A tyrosine at the very end of the target chain marked one edge of the binding site, which also took in hydrophobic helix faces and a stretch rich in aspartates. The target was a transglutaminase-like domain-containing protein from Enterobacterales, and the binder was an antibody Fv.

Target sequence: MKNLINDVATEARALLNGILADCDTDDTTGTCLFASLLLARLAHSKGLLAVIRGGDGKADGGLFTIHGGYGHYWCEISINDELHIVDISADQFGFEGVIVKSINEAEGWPRYIPGNQDVVNAGVEELFNHGY

Starting design: VH: QVQLVQSGAEVKKPGASVKVSCKASGYTRGSGKMNWVRQAPGQGLEWMGEIDIGLGTTYYDEKFQGRVTMTRDTSISTAYMELSRLRSDDTAVYYCARYYFSGYQLHLYWGQGTTVTVSS VL: DIQMTQSPSFLSASVGDRVTITCRASQSIGDTLAWYQQKPEKAPKRLIYKASRLLSGVPSRFSGSGSGTEFTLTISSLQPEDFATYYCQQSKSKPRTFGQGTKLEIK

Co-folded model of the target and the binder:
């Protein structure tokens, strides 16, 4: 169960790393929406249900650390009715490059709070219109 | 579409400060780095520094250390560059620029530029 | 700091010519080099990244090559719209640095 989601996340991160290497940078800043879309598409190809989430790091959700909130995108991936937070670009905030958390698991940083989904969906649609 | 819109032209006297804004639109909620680049009349491009939009951390070229401050307000998707103790050789067009994905390539989007003129 | 030196500083050529602009880094930057085109009173436009990779929408007459410390930008058949100033930029380390520019004029 966790192994399948971990495998998908690890594979998606490897694909992201290859794309970033082609883009003259190994810096994941500004790429988290694209990273989340890549992860969601890979998860869908494996028969998993994935939803892109995001927030602004203030009043409308986001990624939170002991140092404050940050604008960010990530995925929620479900398997056997169990939701997991999956993030393949958190290393820009000083965390592991691949994070897999059960939504029901206890604490630890970073914390993920979903923001307004209409705003997230609009961002995804904008990315689609650029040829994804 | 991703767009970066900068504040209007400024005329300043030596010793003053200027603060240029750069507002992003499109899919701007993620973290990223805003770059600031200037160009004096008839001269080449000069990288000034960057700010991490998510963390707020900065890196400045040593040439501007102590005179430049880069900030951001993520609630309005706007980054700022402030240059203090202006001299006539700070007369330039100031650009913001930020990377975004378009297709499977990481494109660099530029603001339209802000002309800052420093004269007595 | 990594210094970037372009040559020539100024180049005059005819439509249809093959032109080459070179860029040298003061130390190895691998392939972390980009080429920009800037027309008068416009923001720069990124043409090439990772030394040789064209961004989408850039005409195929543009090409880049090189690694380490020596890089070239080539326009295989110069067109009137290619009149511009061209810059190289390294992204190996901070501060990011540009070459001084090459002004390309069409005879």
């Amino acid at each position: 169960m966790k192994n399948l989601i971990n495998d998908v996340a690890t594979e998606a991160r490897a694909l992201l790393n290859g794309i970033l290497a082609d883009c003259d940078t190994d810096d994941t800043t500004g790429t988290c929406l694209f990273a989340s879309l890549l992860l969601a598409r890979l998860a869908h190809s494996k028969g998993l249900l994935a939803v892109i989430r995001g927030g602004d790091g203030k009043a409308d959700g986001g990624l939170f650390t002991i140092h404050g909130g940050y604008g960010h995108y990530w995925c929620e991936i479900s398997i056997n009715d169990e939701l997991h937070i999956v993030d393949i670009s958190a290393d820009q905030f000083g965390f592991e490059g691949v994070i897999v958390k059960s939504i029901n698991e206890a604490e630890g940083w970073p914390r993920y709070i979903p923001g307004n989904q209409d705003v997230v969906n609009a961002g995804v649609e904008e990315l689609f219109n650029h040829g994804y | 579409q991703v767009q970066l819109v900068q504040s209007g032209a400024e005329v300043k006297k030596p010793g003053a400060s200027v603060k240029v804004s750069c507002k992003a639109s499109g899919y701007t909620r993620g973290s990223g780095k805003m770059n600031w680049v200037r160009q004096a009349p008839g001269q080449g491009l000069e990288w000034m520094g960057e700010i991490d939009i998510g963390l707020g951390t900065t890196y400045y070229d040593e040439k501007f250390q102590g005179r430049v401050t880069m900030t951001r307000d993520t609630s309005i998707s706007t980054a700022y560059m402030e240059l203090s103790r202006l001299r006539s050789d700070d007369t330039a067009v100031y650009y913001c620029a930020r990377y975004y994905f378009s297709g499977y390539q990481l494109h660099l989007y530029w603001g339209q530029g802000t002309t800052v003129t420093v004269s007595s | 700091d990594i210094q970037m030196t372009q040559s020539p500083s100024f180049l005059s050529a005819s439509v249809g010519d093959r032109v080459t602009i070179t860029c040298r880094a003061s130390q190895s930057i691998g392939d972390t080099l980009a080429w920009y085109q800037q027309k008068p009173e416009k923001a720069p436009k990124r043409l090439i990244y990772k030394a040789s990779r064209l961004l989408s929408g850039v005409p195929s007459r543009f090409s880049g090559s090189g690694s380490g410390t020596e890089f070239t930008l080539t326009i295989s058949s110069l067109q009137p719209e290619d009149f511009a100033t061209y810059y190289c930029q390294q992204s190996k380390s901070k501060p990011r640095t540009f070459g001084q520019g090459t002004k390309l004029e069409i005879k």

Residues are numbered sequentially along each chain, not by an antibody scheme. Every structure and effect described here came from a computed assessment of the interface, not from measurement.

At the start, heavy-chain CDR-H1 reached from target Asp60 to the helix carrying Glu126, CDR-H2 lay against target Tyr70 and Phe93, and CDR-H3 covered the hydrophobic patch around target Ile19 and Phe34. The light chain faced target Asp22 and Asp24. Each round changed the best design so far and was judged against it, and only gains were carried forward.

## Round 1

Heavy-chain K33L and L55Y gave a large predicted loss. Heavy-chain Lys33, in CDR-H1, had formed a salt bridge with target Asp27, which leucine cannot do. Heavy-chain Leu55, in CDR-H2, had rested against target Tyr70 and Phe93, where tyrosine may have been too bulky. The variant could not be placed reliably, so its own contacts were unknown.

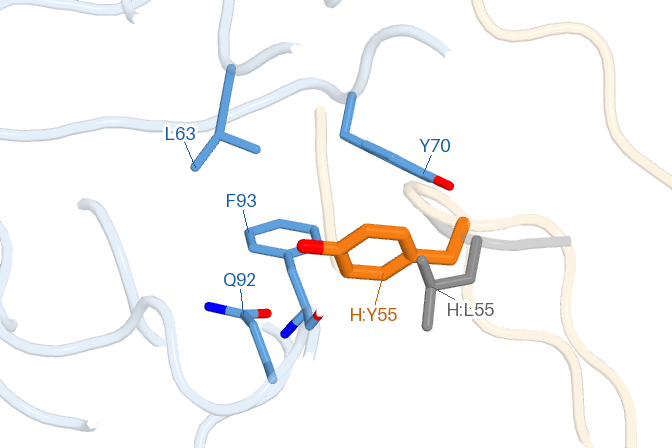
Heavy-chain L55Y overlaid on the earlier pose, with the old side chain gray, the new one orange, and target Leu63, Tyr70, Gln92 and Phe93 blue. Throughout, dashed lines are the polar contacts of just the one model drawn; the text goes by what most predictions agree on, which may be fewer bonds.

## Round 2

Pairing heavy-chain G54Y with light-chain T32N brought a predicted loss. The CDR-H2 glycine had only grazed target Tyr70, as the CDR-L1 threonine had target Asp24. No dependable binding geometry emerged, and such faint earlier contacts did not explain the result.

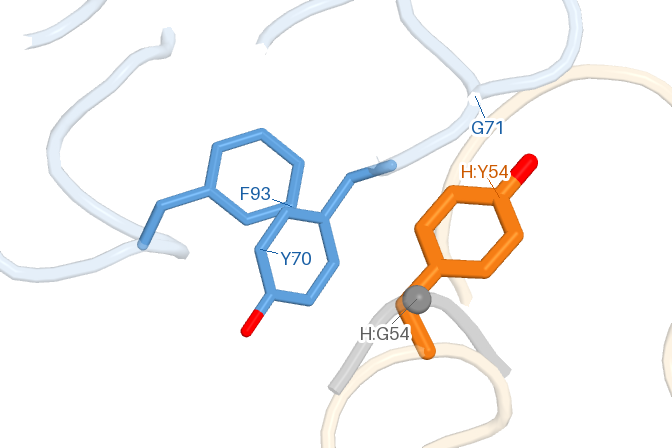
Heavy-chain G54Y beside target Tyr70, Gly71 and Phe93.

## Round 3

Light-chain T32S and R53K produced a predicted gain, and both were kept. Light-chain Ser32 hydrogen-bonded to target Asp24, which threonine had hardly reached. In CDR-L2, Lys53 preserved the salt bridge to target Asp22 but gave up arginine's bond to its backbone. Elsewhere, heavy-chain Arg29 added a backbone bond to target His72. The smaller serine may have aimed its hydroxyl more freely, although neither swap was tested alone.

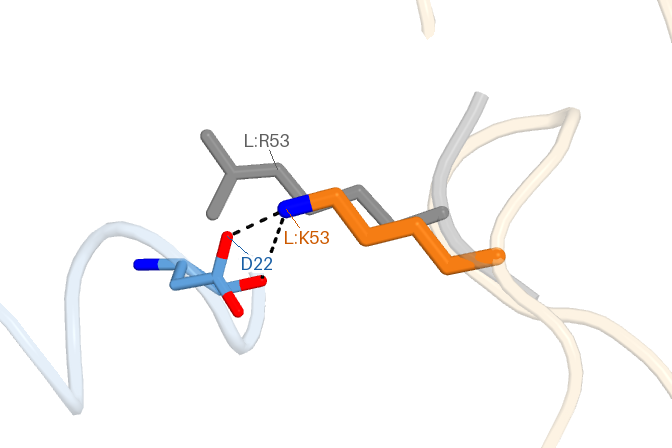
Light-chain R53K next to target Asp22.

## Round 4

With heavy-chain R29F and G103L came a large predicted loss. Arg29 of CDR-H1 had lain along target Gly55, Tyr73 and Val119 while pairing with Asp60, and phenylalanine offers bulk without that charge. Gly103 of CDR-H3 had brushed target Phe34 and His130, perhaps with little room for leucine. The new arrangement was uncertain.

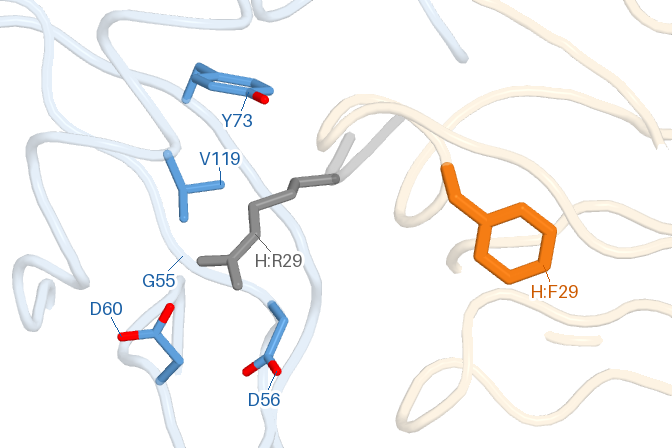
Heavy-chain R29F on the earlier pose, among target Gly55, Asp60, Tyr73 and Val119.

## Round 5

Heavy-chain L55Q and light-chain S32D led to a predicted loss. The glutamine traded leucine's hydrophobic contact with target Tyr70 for a hydrogen bond to the backbone of target Gln92. The aspartate lost serine's bond to target Asp24 and found no lasting partner, plausibly because the carboxylates repelled each other.

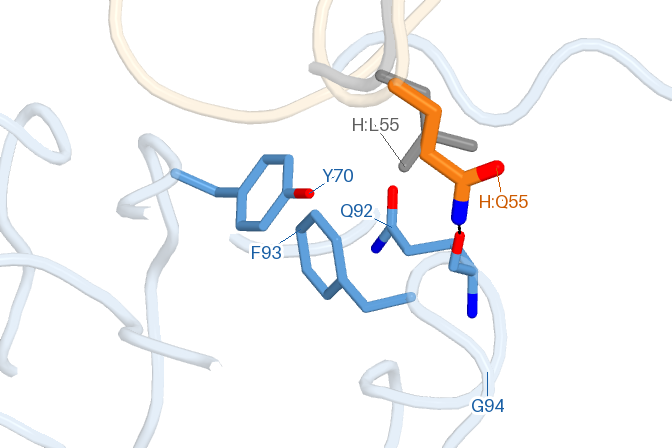
Heavy-chain L55Q with target Tyr70, Gln92 and Phe93.

## Round 6

The heavy-chain swaps G30Y and F101V caused a large predicted loss. Phe101 of CDR-H3 had nestled among target Ile19, Leu20, Thr31 and Phe34, a patch probably too broad for valine. Gly30 of CDR-H1 had sat near target Cys32, Gly71 and Tyr73, where a ring might not fit. No trustworthy complex was available to check either idea.

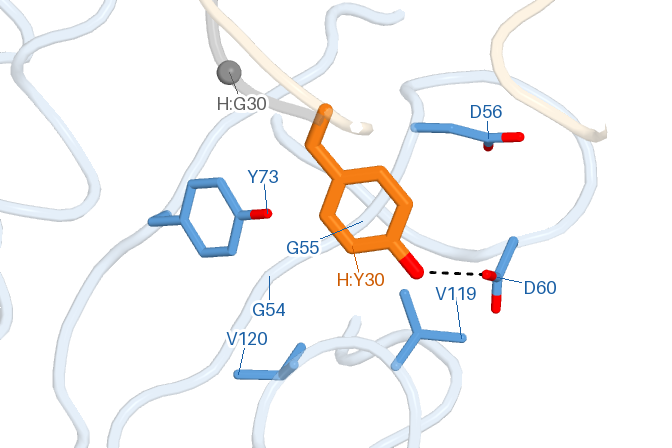
Heavy-chain G30Y amid target Gly55, Asp60, Tyr73 and Val119.

## Round 7

Combining heavy-chain G26Y and Y104F resulted in a large predicted loss. Gly26 of CDR-H1 had just reached target Glu126, while Tyr104 of CDR-H3 had leaned on target Ile19 and Phe34. Phenylalanine keeps that ring, which cast some suspicion on replacing the flexible glycine, but the variant's placement was too doubtful to tell.

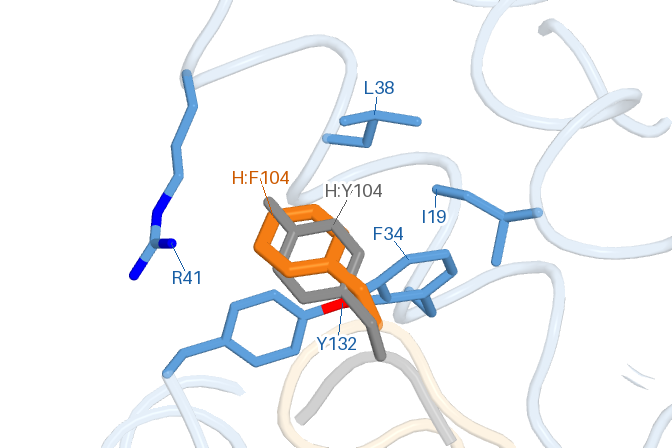
Heavy-chain Y104F near target Ile19, Phe34 and Tyr132.

## Round 8

Heavy-chain Y27E and D52R delivered a large predicted gain, making this the best design so far. Glu27 of CDR-H1 kept tyrosine's contacts with target Leu33 and Gly123 and the backbone bond to Glu126, and added a hydrogen bond to target Tyr73.

In CDR-H2, Asp52 had scarcely met target Thr29, whereas Arg52 hydrogen-bonded to it and formed a salt bridge with target Asp27. Turning a negative charge positive beside an acidic loop probably helped, though the credit belonged to the pair. Heavy-chain Ser31 also shifted a hydrogen bond from target Gln92 to the backbone of Gly71.

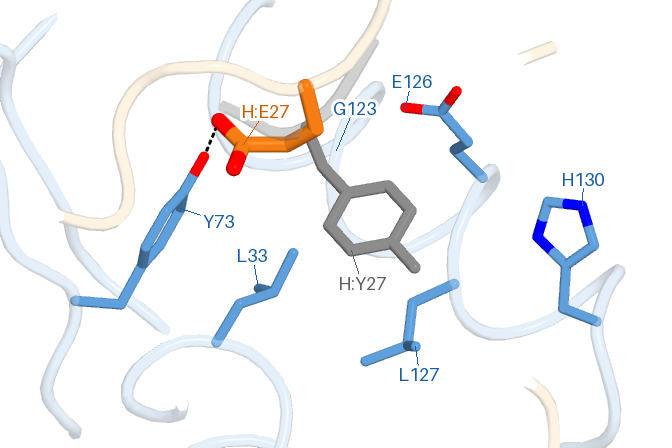
Heavy-chain Y27E with target Leu33, Tyr73, Gly123 and Glu126.

## Round 9

For heavy-chain S31T and G103R, the result was a large predicted loss. Ser31 of CDR-H1 had bonded to the backbones of target Gly30 and Gly71, but threonine merely rested against target Cys32 and Gly71. Heavy-chain Arg103 lost glycine's backbone bond to target Tyr132 and only skimmed the target's tail. Added bulk may have displaced both loops.

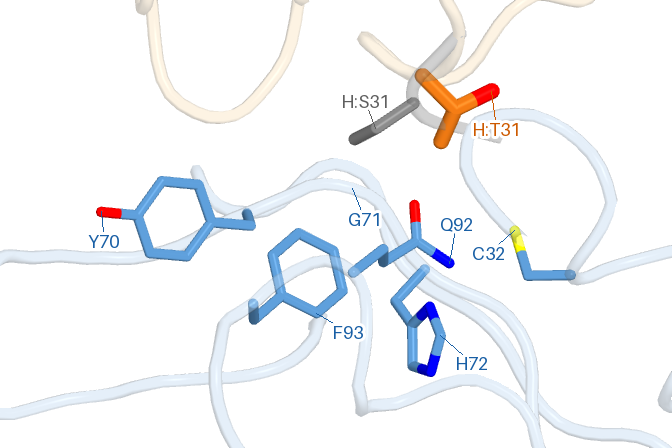
Heavy-chain S31T beside target Cys32, Gly71 and Phe93.

## Round 10

Heavy-chain R29F, this time with heavy-chain G30D, gave a large predicted loss. The swaps removed the arginine that paired with target Asp60 and put a negative charge next door, where glycine had approached target Cys32 and Tyr73. Both charge and crowding were plausible causes, but the complex remained unresolved.

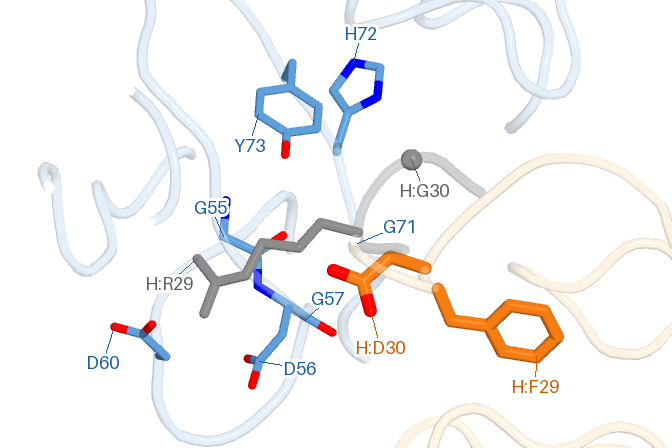
Heavy-chain R29F and G30D on the earlier pose, near target Asp56, Asp60 and Tyr73.

## Round 11

Swapping in heavy-chain R29T and G54I meant a large predicted loss. Threonine has neither the reach nor the charge that arginine had brought to target Asp60, and isoleucine added branching where glycine had skirted target Tyr70. No firm placement emerged. Losses with both small and aromatic replacements suggested that size alone was not the issue at heavy-chain position 29.

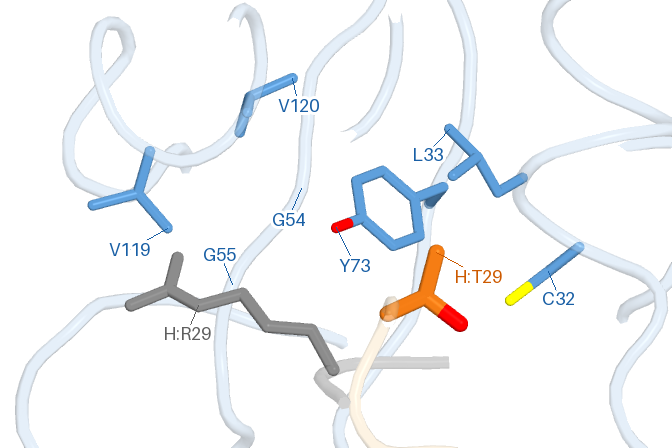
Heavy-chain R29T on the earlier pose, with target Gly55, Tyr73 and Val119.

## Round 12

Heavy-chain R52H and L55W together brought a large predicted loss. Histidine, shorter and mostly neutral, was unlikely to maintain arginine's links to target Asp27 and Thr29. Tryptophan, like tyrosine earlier, may have overfilled leucine's place against target Tyr70 and Phe93. The modelled complex was too unsure to show new contacts.

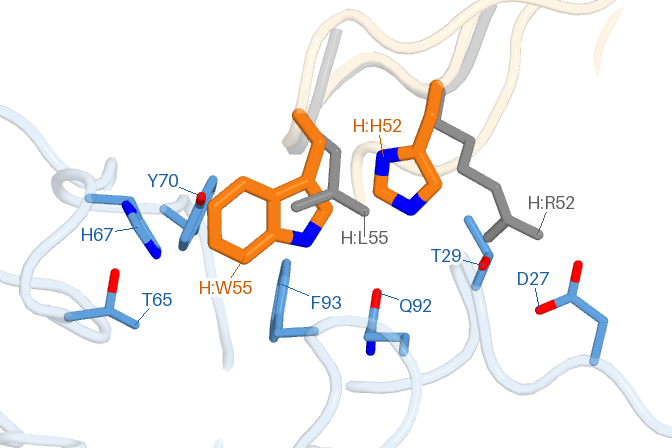
Heavy-chain L55W and R52H on the earlier pose, facing target Asp27, Thr29, Tyr70 and Phe93.

## Round 13

The reversal E27Y and the swap Y104F, both heavy-chain, yielded a predicted loss. The restored tyrosine touched target Leu33 and Leu127 but lacked glutamate's hydrogen bond to target Tyr73. The phenylalanine held on to target Ile19 and Phe34 but lost contact with Tyr132, including a backbone hydrogen bond. Much of the hydrophobic contact survived, so the missing polar links were a likely cause.

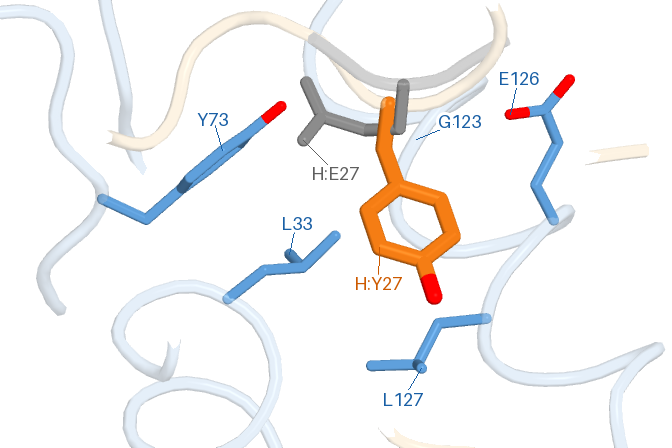
Heavy-chain E27Y among target Leu33, Tyr73, Glu126 and Leu127.

## Round 14

Heavy-chain G30Y with G103L registered a large predicted loss. The first glycine had lain close to target Cys32 and Tyr73, and the second had bonded through its backbone to target Tyr132. The variant had no convincing bound arrangement. These positions may have been useful precisely because they had no side chain.

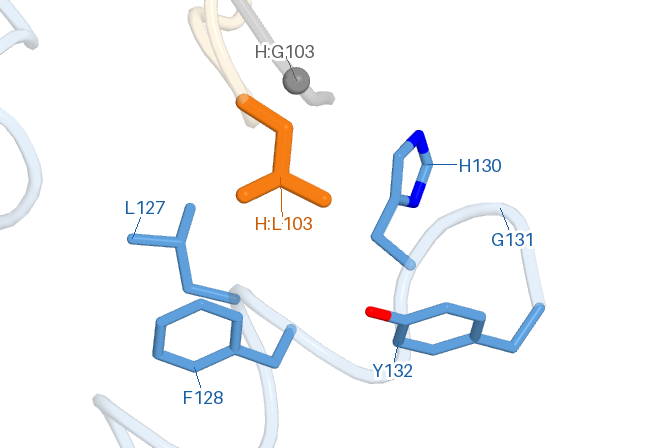
Heavy-chain G103L near target Leu127, His130 and Tyr132.

## Round 15

From heavy-chain S31T and Y104R came a predicted loss. Threonine again touched target Cys32 and Gly71 without serine's hydrogen bonds, suggesting that its extra methyl group interfered. Arginine retained contact with target Ile19 but not with Phe34 or Tyr132, aromatic neighbours that probably suited a ring better.

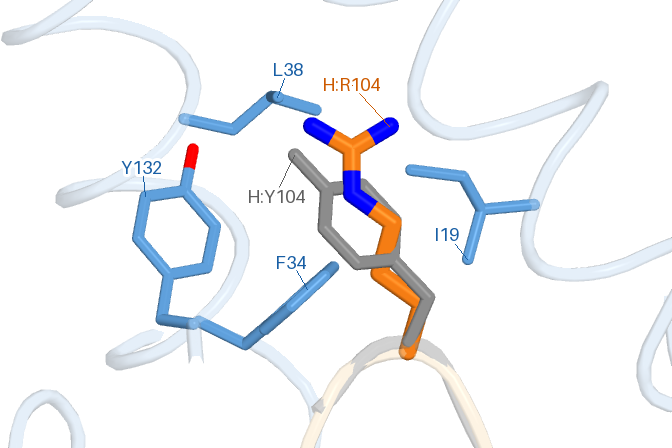
Heavy-chain Y104R with target Ile19, Phe34 and Tyr132.

## Round 16

Heavy-chain G103I and light-chain S32H ended in a large predicted loss. Histidine still hydrogen-bonded to target Asp24. Isoleucine reached target Leu127 and Phe128 but forfeited the backbone bond to Tyr132, while heavy-chain Glu27 lost its hold on target Leu33 and Glu126. The new hydrophobic contact may have come at the expense of the wider fit.

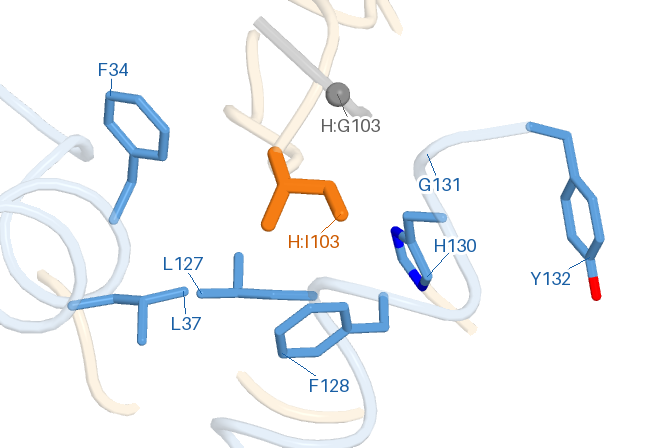
Heavy-chain G103I beside target Leu127, Phe128 and Tyr132.

## Round 17

Joining heavy-chain R52L to light-chain K53N produced a large predicted loss. Leucine lost the salt bridge to target Asp27 and only grazed Thr29, and asparagine let go of target Asp22. A new salt bridge from light-chain Arg96 to target Asp26 apparently did not make up for removing positive charge along this acidic stretch.

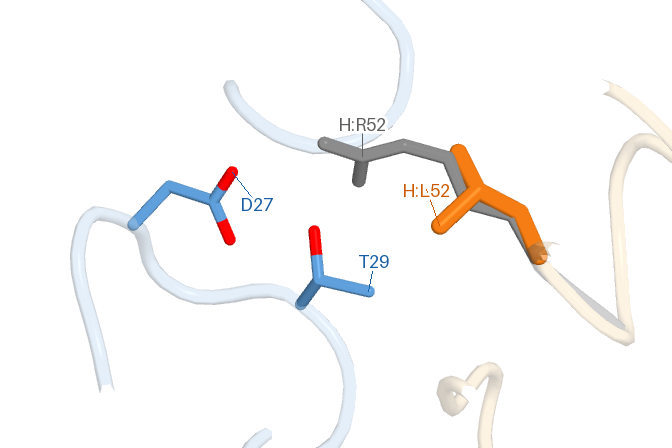
Heavy-chain R52L facing target Asp27 and Thr29.

## What the predictions favored

The best design overall was that of round 8, a large predicted gain over the start, with a confidently modelled interface. It carried heavy-chain Y27E and D52R and light-chain T32S and R53K.

Final design: VH: QVQLVQSGAEVKKPGASVKVSCKASGETRGSGKMNWVRQAPGQGLEWMGEIRIGLGTTYYDEKFQGRVTMTRDTSISTAYMELSRLRSDDTAVYYCARYYFSGYQLHLYWGQGTTVTVSS VL: DIQMTQSPSFLSASVGDRVTITCRASQSIGDSLAWYQQKPEKAPKRLIYKASKLLSGVPSRFSGSGSGTEFTLTISSLQPEDFATYYCQQSKSKPRTFGQGTKLEIK

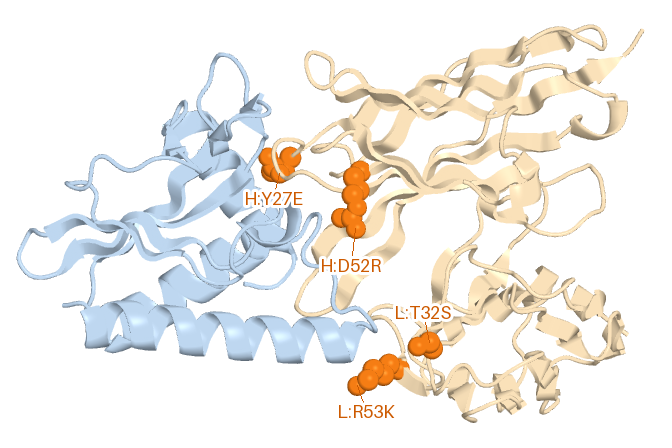
The whole final complex, with the target pale blue, the binder pale orange and the side chains that differ from the start as orange spheres.

Because the swaps came in pairs, preferences at single positions remained inferences. The predictions favored positive side chains opposite the target's aspartates: heavy-chain Arg29 at Asp60, heavy-chain Lys33 and Arg52 at Asp27, and light-chain Lys53 at Asp22. Small hydrogen-bonding residues suited the nearby polar sites, with light-chain Ser32 and Ser91 at target Asp24 and heavy-chain Ser31 against the target backbone. Heavy-chain position 27 did best as a glutamate, able to accept a hydrogen bond from target Tyr73.

The favored hydrophobic contacts came from the rings of heavy-chain Phe101 and Tyr104 over target Ile19 and Phe34, and from the medium-sized heavy-chain Leu55 against target Tyr70 and Phe93. The predictions argued against removing the salt bridges, adding an acid beside target Asp24, giving up the CDR-H3 rings or enlarging heavy-chain Ser31 and Leu55. They also favored leaving heavy-chain Gly26, Gly30, Gly54 and Gly103 alone, since every variant that put a side chain at one of these positions showed a predicted loss.